Nanobody design against a DUF1799 domain-containing protein from Delftia

Target sequence: MQRITAEDYELWPEHALAWNVYLGCGTQWVKTRGFGGPPVWEGLNYAGVEVVMRKYQVPAELESEVFAQLQVLEVETVNLLNR

Starting nanobody, numbered sequentially like the target: QVQLVESGGGLVQPGGSLRLSCAASGSTDGIIAMGWYRQAPGEQRESVASMLVGRFIFYADSVKGRFTISRDNAKNTVALQMNSLKPEDTAVYYCHAVRLSDGSFQHYWGQGTQVTVSS

Predicted starting complex, target first:
Amino acid sequence: MQRITAEDYELWPEHALAWNVYLGCGTQWVKTRGFGGPPVWEGLNYAGVEVVMRKYQVPAELESEVFAQLQVLEVETVNLLNR
Amino acid sequence: QVQLVESGGGLVQPGGSLRLSCAASGSTDGIIAMGWYRQAPGEQRESVASMLVGRFIFYADSVKGRFTISRDNAKNTVALQMNSLKPEDTAVYYCHAVRLSDGSFQHYWGQGTQVTVSS
């Protein structure tokens, strides 16, 4: 479990990286424009997600956990925004 | 544009309780997180509690076990139940919302509500 310093107190320890990665992926969302309707949110471009994870220095031993947490956030976002 | 309206602040004795409420209005489609920050005079604004994408709940260590964030039955409304209040909880409490639109995350803040814990 990675400990985060006082400058990161706004984030819980084991979920801070996933949330930060998620917020860093704003441009990586894939949407389908429908005719006459709102956009349909599809999901994240994982190539871009990988770049964000590297740039945010996600430790190698946490990569699978952070990515899994990100996919939970992705699914919940899709369900929330497509309602 | 999202407007956030807080309510429920006030003056309370140590050990007392308050319940804050925040309602979002306007372009609320796309709100994926709501929560509470606080700022005491001379201090940086700090996260207190957040509800993220309706699934994750975060609490600052200083409030765990005493504060409970919840979603009211009204859409896009979040509440903060604050129990066992201490003088160090004195601050302006701000509602915060995160909206995802057009490839960016947008952050919105309420005007703040004063919470004062004093004898």

All structures here are computed, as is every verdict on whether a mutation strengthens binding, weakens it or leaves it alone.

1. Problem: With the starting nanobody as parent, what does D102P in CDR3 do? Solution: It is predicted to destabilize the complex greatly. D102 forms a salt bridge with target K31, whereas the mutant has no reliably modelled pose. Proline removes the charge and restricts the backbone, and either could be responsible.

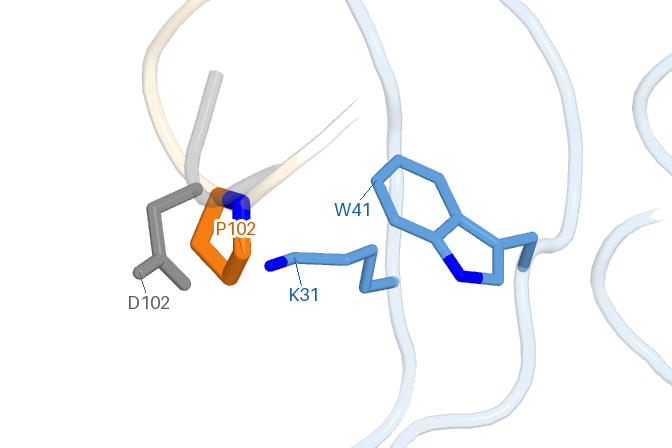
D102P overlaid on the parent's pose near target K31 and W41, with the old side chain gray, the new one orange and target residues blue. The close-ups each come from a single predicted structure, whose polar contacts are dashed; the description keeps to bonds found in a majority of the models.

2. Problem: How does D29F in CDR1 fare? Solution: The prediction is a much less stable complex. The binder's D29 has no consistent contact, and F29 only grazes target L81. These contacts do not explain so large a loss.

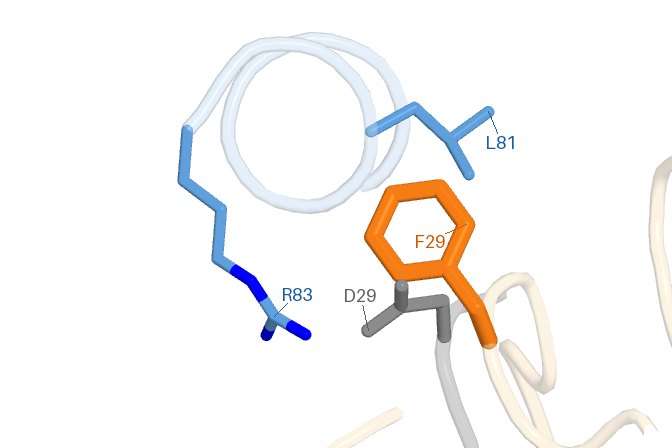
D29F beside target L81 and R83.

3. Problem: What follows from I32W in CDR1? Solution: This mutation is predicted to destabilize the complex. I32 rests against target W19, L80 and L81, while W32 hydrogen-bonds to target Y22 and meets T77, L80 and L81. The binder shifts, gaining packing elsewhere on target W19 and Y22, but its A33, V53 and L100 lose their hold on target W19, E76 and W29, respectively. The indole may be too bulky for the original fit.

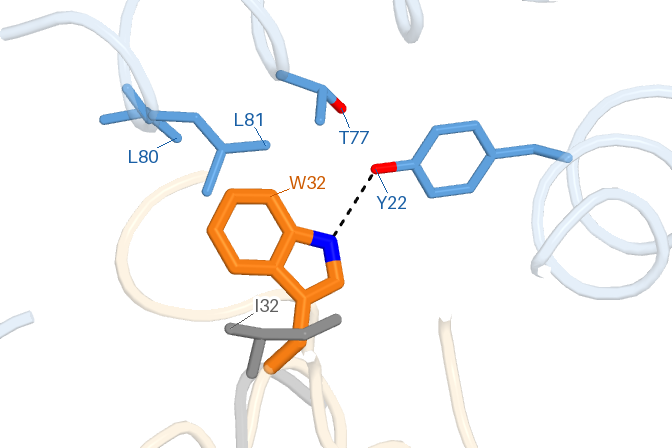
I32W with target Y22, T77, L80 and L81, the old binder overlaid on the new pose.

4. Problem: And I32V at the same site? Solution: Valine is predicted to stabilize the complex, and this mutant becomes the parent. Isoleucine's packing gives way to light contact with target W19, Y22, T77 and L80. A smaller hydrophobic side chain perhaps lets the surrounding loops settle more comfortably.

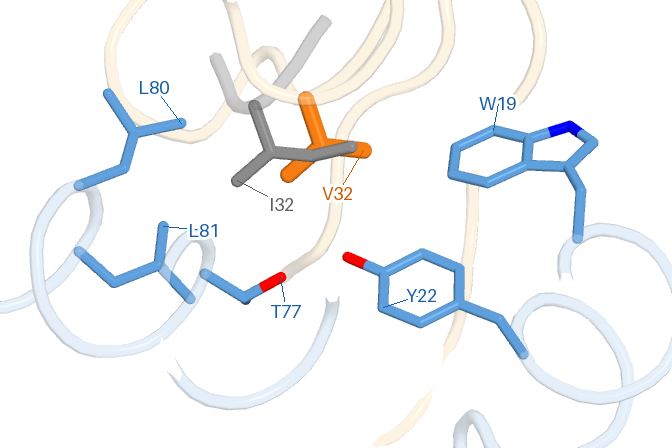
I32V among target W19, Y22, T77, L80 and L81.

5. Problem: What is the effect of F58S in CDR2? Solution: Predicted stability is essentially unchanged, so the parent stays. In this parent F58 has no lasting contact, and S58 merely brushes target L11. The binder's L100 also stops packing against target L81. The aromatic ring appears dispensable.

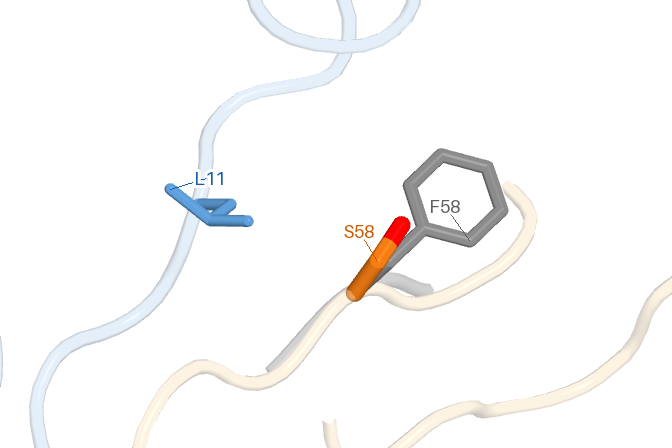
F58S next to target L11.

6. Problem: What about F58S+V98I, which spans CDR2 and CDR3? Solution: The pair is predicted to stabilize the complex and is carried forward. V98 only skims target L23, but the longer I98 packs against it. S58 lightly touches target Y9, and the binder's L100 again loses target L81. Since F58S alone is neutral, the gain probably comes from isoleucine's better hydrophobic reach.

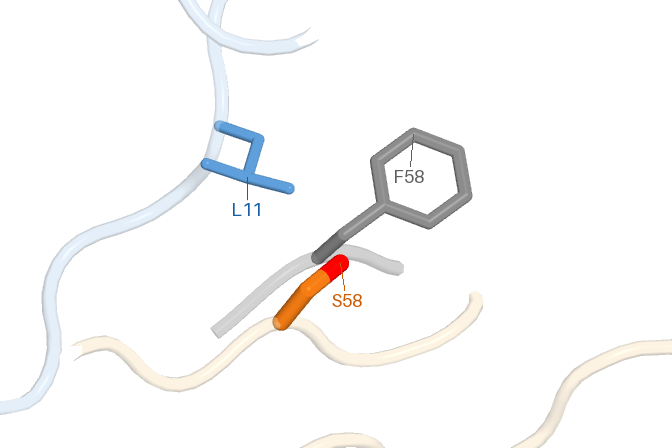
The F58S mutation of this pair, with target L11.

7. Problem: How does D29F+L52A+G103N+S104E compare with the parent? Solution: A more stable complex is predicted, making this mutant the new parent. G103 only brushes target G26 and T27, whereas the amide-bearing N103 hydrogen-bonds to target K31 and the backbone of target W29. The binder's F29 packs on target L81, A52 keeps leucine's contact with target W19, and E104, like serine, just reaches target G26.

The pose shifts, so that binder L100 regains target L81, while V32, V53 and R55 lose packing on target L81, L73 and E76, respectively. The hydrogen bonds are a plausible benefit, but no single mutation can be credited. D29F, very unfavorable alone in an earlier parent, is at least tolerated in this company.

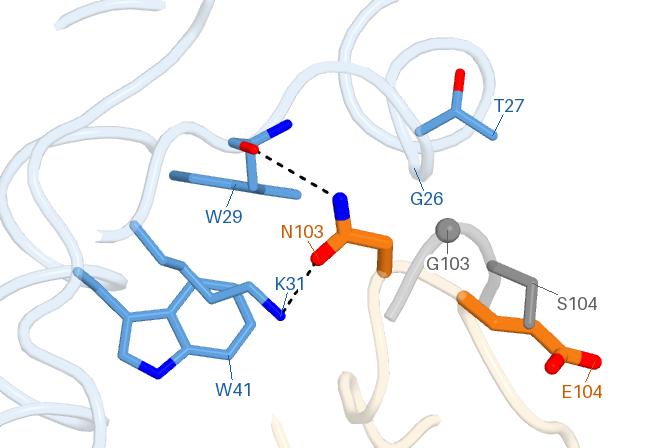
G103N and S104E with target G26, T27, W29, K31 and W41.

8. Problem: What does F56P do in CDR2? Solution: It is predicted to destabilize the complex severely. F56 lies against L73 in a target helix, and with proline no dependable pose emerges. Losing that hydrophobic contact could matter, as could distorting the backbone beside binder I57, which hydrogen-bonds to the main chain of target L11.

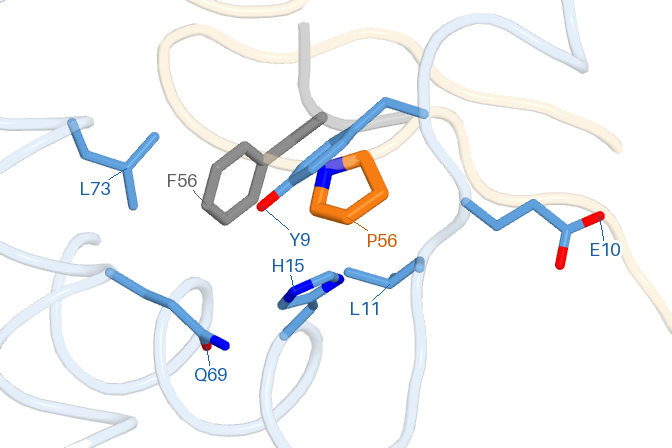
F56P overlaid on the parent's pose, with target Y9, E10, L11, H15, Q69 and L73.

9. Problem: How does Y59M+D102E, in CDR2 and CDR3, fare? Solution: The complex is predicted to be about as stable as before, and the parent is kept. Neither Y59 nor M59 engages the target consistently. D102 by now only grazes target K31, and E102 keeps the charge while brushing target K31, R33 and W41. Binder N103 loses its hydrogen bond to the target W29 backbone, which suggests that this bond is not essential.

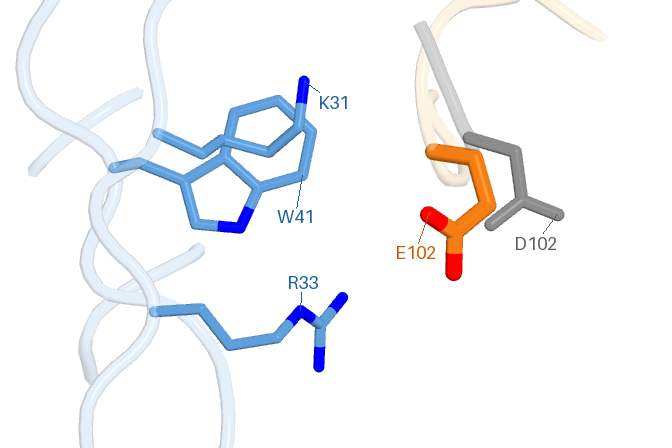
D102E near target K31, R33 and W41.

10. Problem: What results from I31F+I98S, in CDR1 and CDR3? Solution: Strong destabilization is predicted. Binder position 31 only skims target L80 with either side chain, while S98 gives up isoleucine's packing on target L23. The pose moves, bringing binder F56 onto target W19. A small polar residue probably suits L23 poorly, though I31F may contribute.

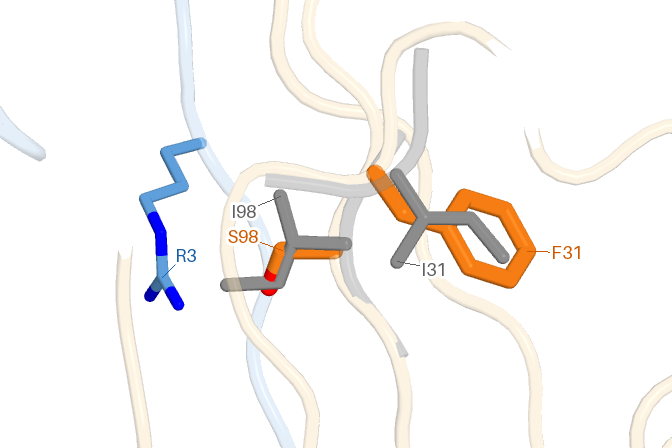
I98S and I31F with target R3, the old binder overlaid on the new pose.

11. Problem: What happens with L100E in CDR3? Solution: Glutamate is predicted to destabilize the complex sharply. L100 nestles against target W29, W41 and L81, and the mutant cannot be placed with confidence. Burying a carboxylate among these nonpolar side chains is likely to be costly.

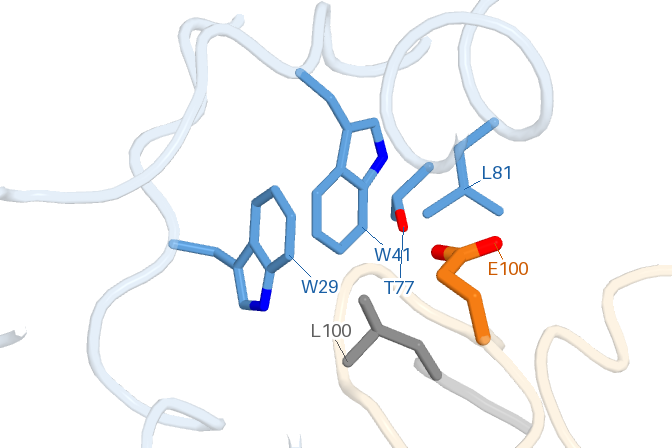
L100E with target W29, W41, T77 and L81.

12. Problem: How does V32P+L100I compare? Solution: The predicted complex is far less stable. V32 lightly touches target W19, Y22 and L80, whereas P32 packs on L80. I100 keeps target W41 and L81 but loses W29. Isoleucine's different branching may fit badly, or proline may strain CDR1; the pair cannot separate these explanations.

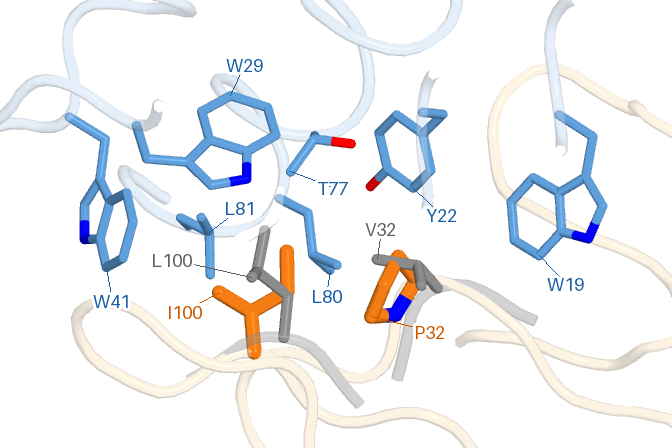
L100I and V32P with target W19, Y22, W29, W41, T77, L80 and L81.

13. Problem: What is the effect of G30Y+I98T, in CDR1 and CDR3? Solution: Together they are predicted to destabilize the complex. Y30 packs on target L81, which glycine only grazes, but T98 trades firm contact with target L23 for a light touch on W19 and L23. The pose shifts, and binder N103 loses its bond to the target W29 backbone. Weaker packing at position 98 is again a possible cause.

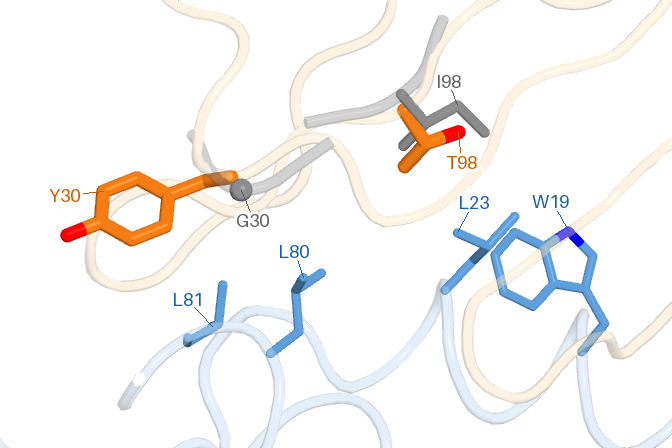
I98T and G30Y with target W19, L23, L80 and L81.

14. Problem: What does G30D+F105L do across CDR1 and CDR3? Solution: A large drop in stability is predicted. G30 brushes target L80 and L81, and D30 brushes only L81. F105 covers target Y22, L23 and G26, but L105 retains just L23, and binder I98 loses its own packing there. The broad ring may support this whole patch, although the new charge at position 30 could also hurt.

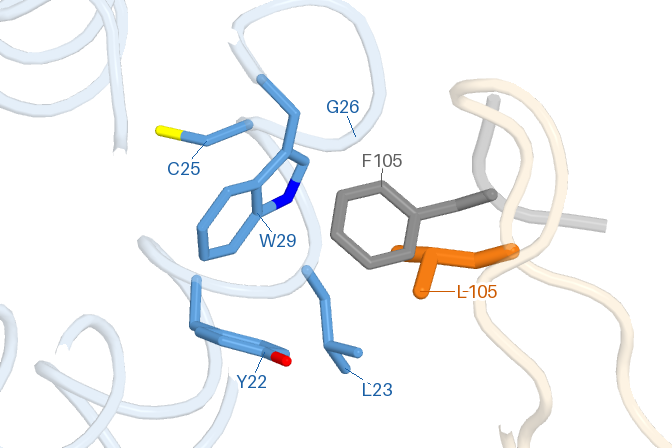
F105L with target Y22, L23, C25, G26 and W29.

15. Problem: How does V32W+G54Y+I57Y+N103T, touching all three CDRs, fare? Solution: It is predicted to destabilize the complex markedly, and its pose is uncertain. In the parent, V32 and G54 contact the target only lightly. I57 packs on target I4 and pairs with the L11 backbone, while N103 bonds to target W29 and K31. The added aromatic bulk may crowd the interface, and threonine may not reach asparagine's partners, but the blame cannot be assigned.

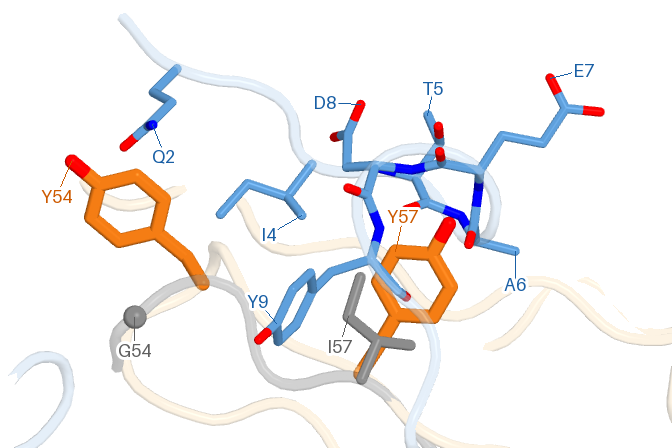
I57Y and G54Y overlaid on the parent's pose, with target Q2 and I4 through Y9.

16. Problem: What follows from G54H in CDR2? Solution: Histidine is predicted to destabilize the complex. G54 skims target Y9, V72 and E76, and H54 packs against V72 and E76. The added contact does not explain the loss; the loop may need glycine's small size or backbone freedom.

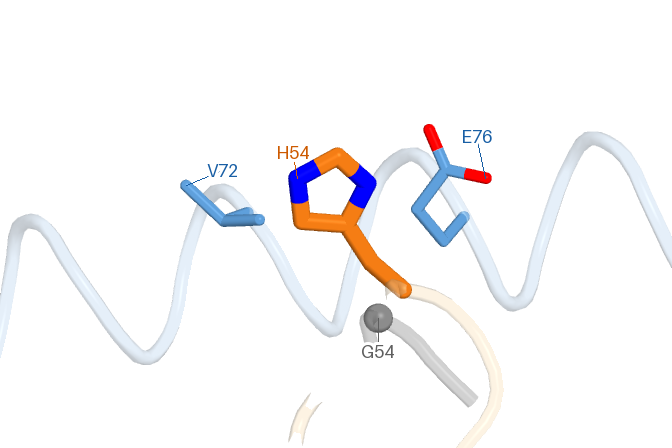
G54H against target V72 and E76.

17. Problem: What about F56L+S58E+Y59W+I98V? Solution: Predicted stability falls. L56 packs on target Y9 in place of L73, and E58 loosens serine's contact with target L11. W59 reaches target A6 and L11, where tyrosine had no regular partner, while V98 only grazes target W19 and L23. The pose shifts, setting binder I57 against target W19. The new contacts apparently fail to offset the lost ones, though no mutation is isolated.

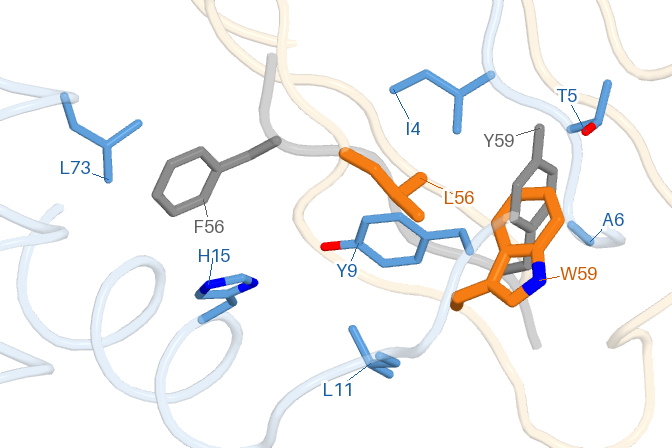
F56L and Y59W with target I4, T5, A6, Y9, L11, H15 and L73.

18. Problem: How does Y59N+D102N+E104D+F105D compare? Solution: This mutant is predicted to destabilize the complex heavily and yields no trustworthy pose. In the parent, Y59 has no steady partner, and D102 and E104 only brush target K31 and G26, respectively. Replacing the F105 ring on target Y22, L23 and G26 with a charge is the likeliest cause, but the other mutations may share in it.

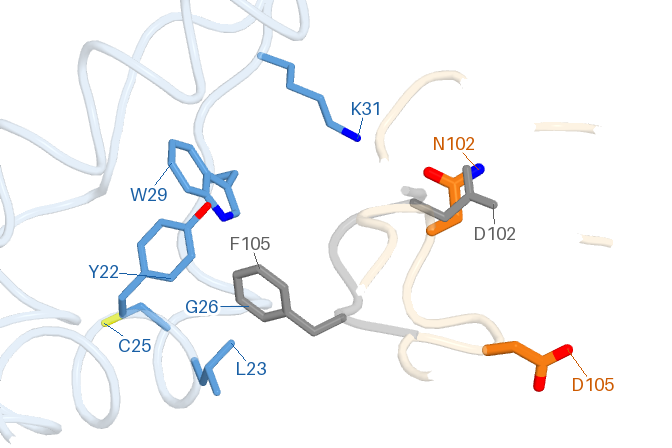
F105D and D102N overlaid on the parent's pose, with target Y22, L23, C25, G26, W29 and K31.

The best design is mutant 7, which differs from the start by D29F+I32V+L52A+F58S+V98I+G103N+S104E. It is predicted to form a far more stable complex than the starting nanobody, with a confidently modelled interface.

Final sequence: QVQLVESGGGLVQPGGSLRLSCAASGSTFGIVAMGWYRQAPGEQRESVASMAVGRFISYADSVKGRFTISRDNAKNTVALQMNSLKPEDTAVYYCHAIRLSDNEFQHYWGQGTQVTVSS

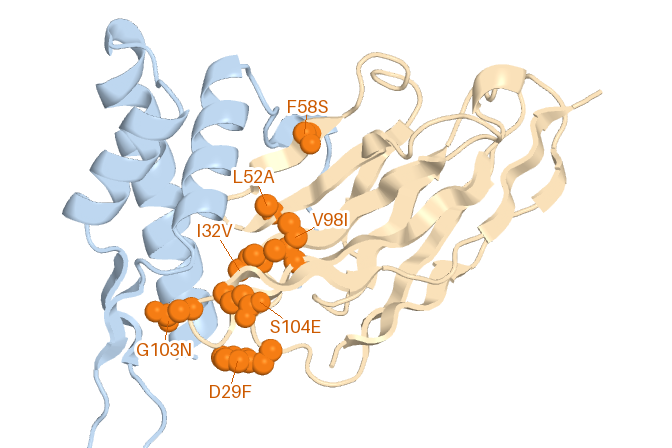
The final complex, with the target pale blue, the binder pale orange and side chains that differ from the start as orange spheres.

For this target, the predictions favor a well-fitted hydrophobic CDR3: isoleucine at 98 against target L23, leucine at 100 against target W29, W41 and L81, and phenylalanine at 105 over target Y22, L23 and G26. Beside these, binder N103 offers hydrogen bonds to target W29 and K31, though its contribution is never tested alone.

In CDR2, the favored design has F56 on target L73, I57 on target I4 and paired with the L11 backbone, and glycine at 54. Binder A33 and A52 cover target W19. In CDR1, valine is preferred to isoleucine or tryptophan at 32, and F29 appears workable only in a suitable background. Positions 58 and 59 look more forgiving.

The predictions argue against proline at 56 or 102, charge at 100 and probably 105, smaller or polar residues at 98, and bulk at 32 or 54. An extra contact is, by itself, a poor guide to a more stable predicted complex.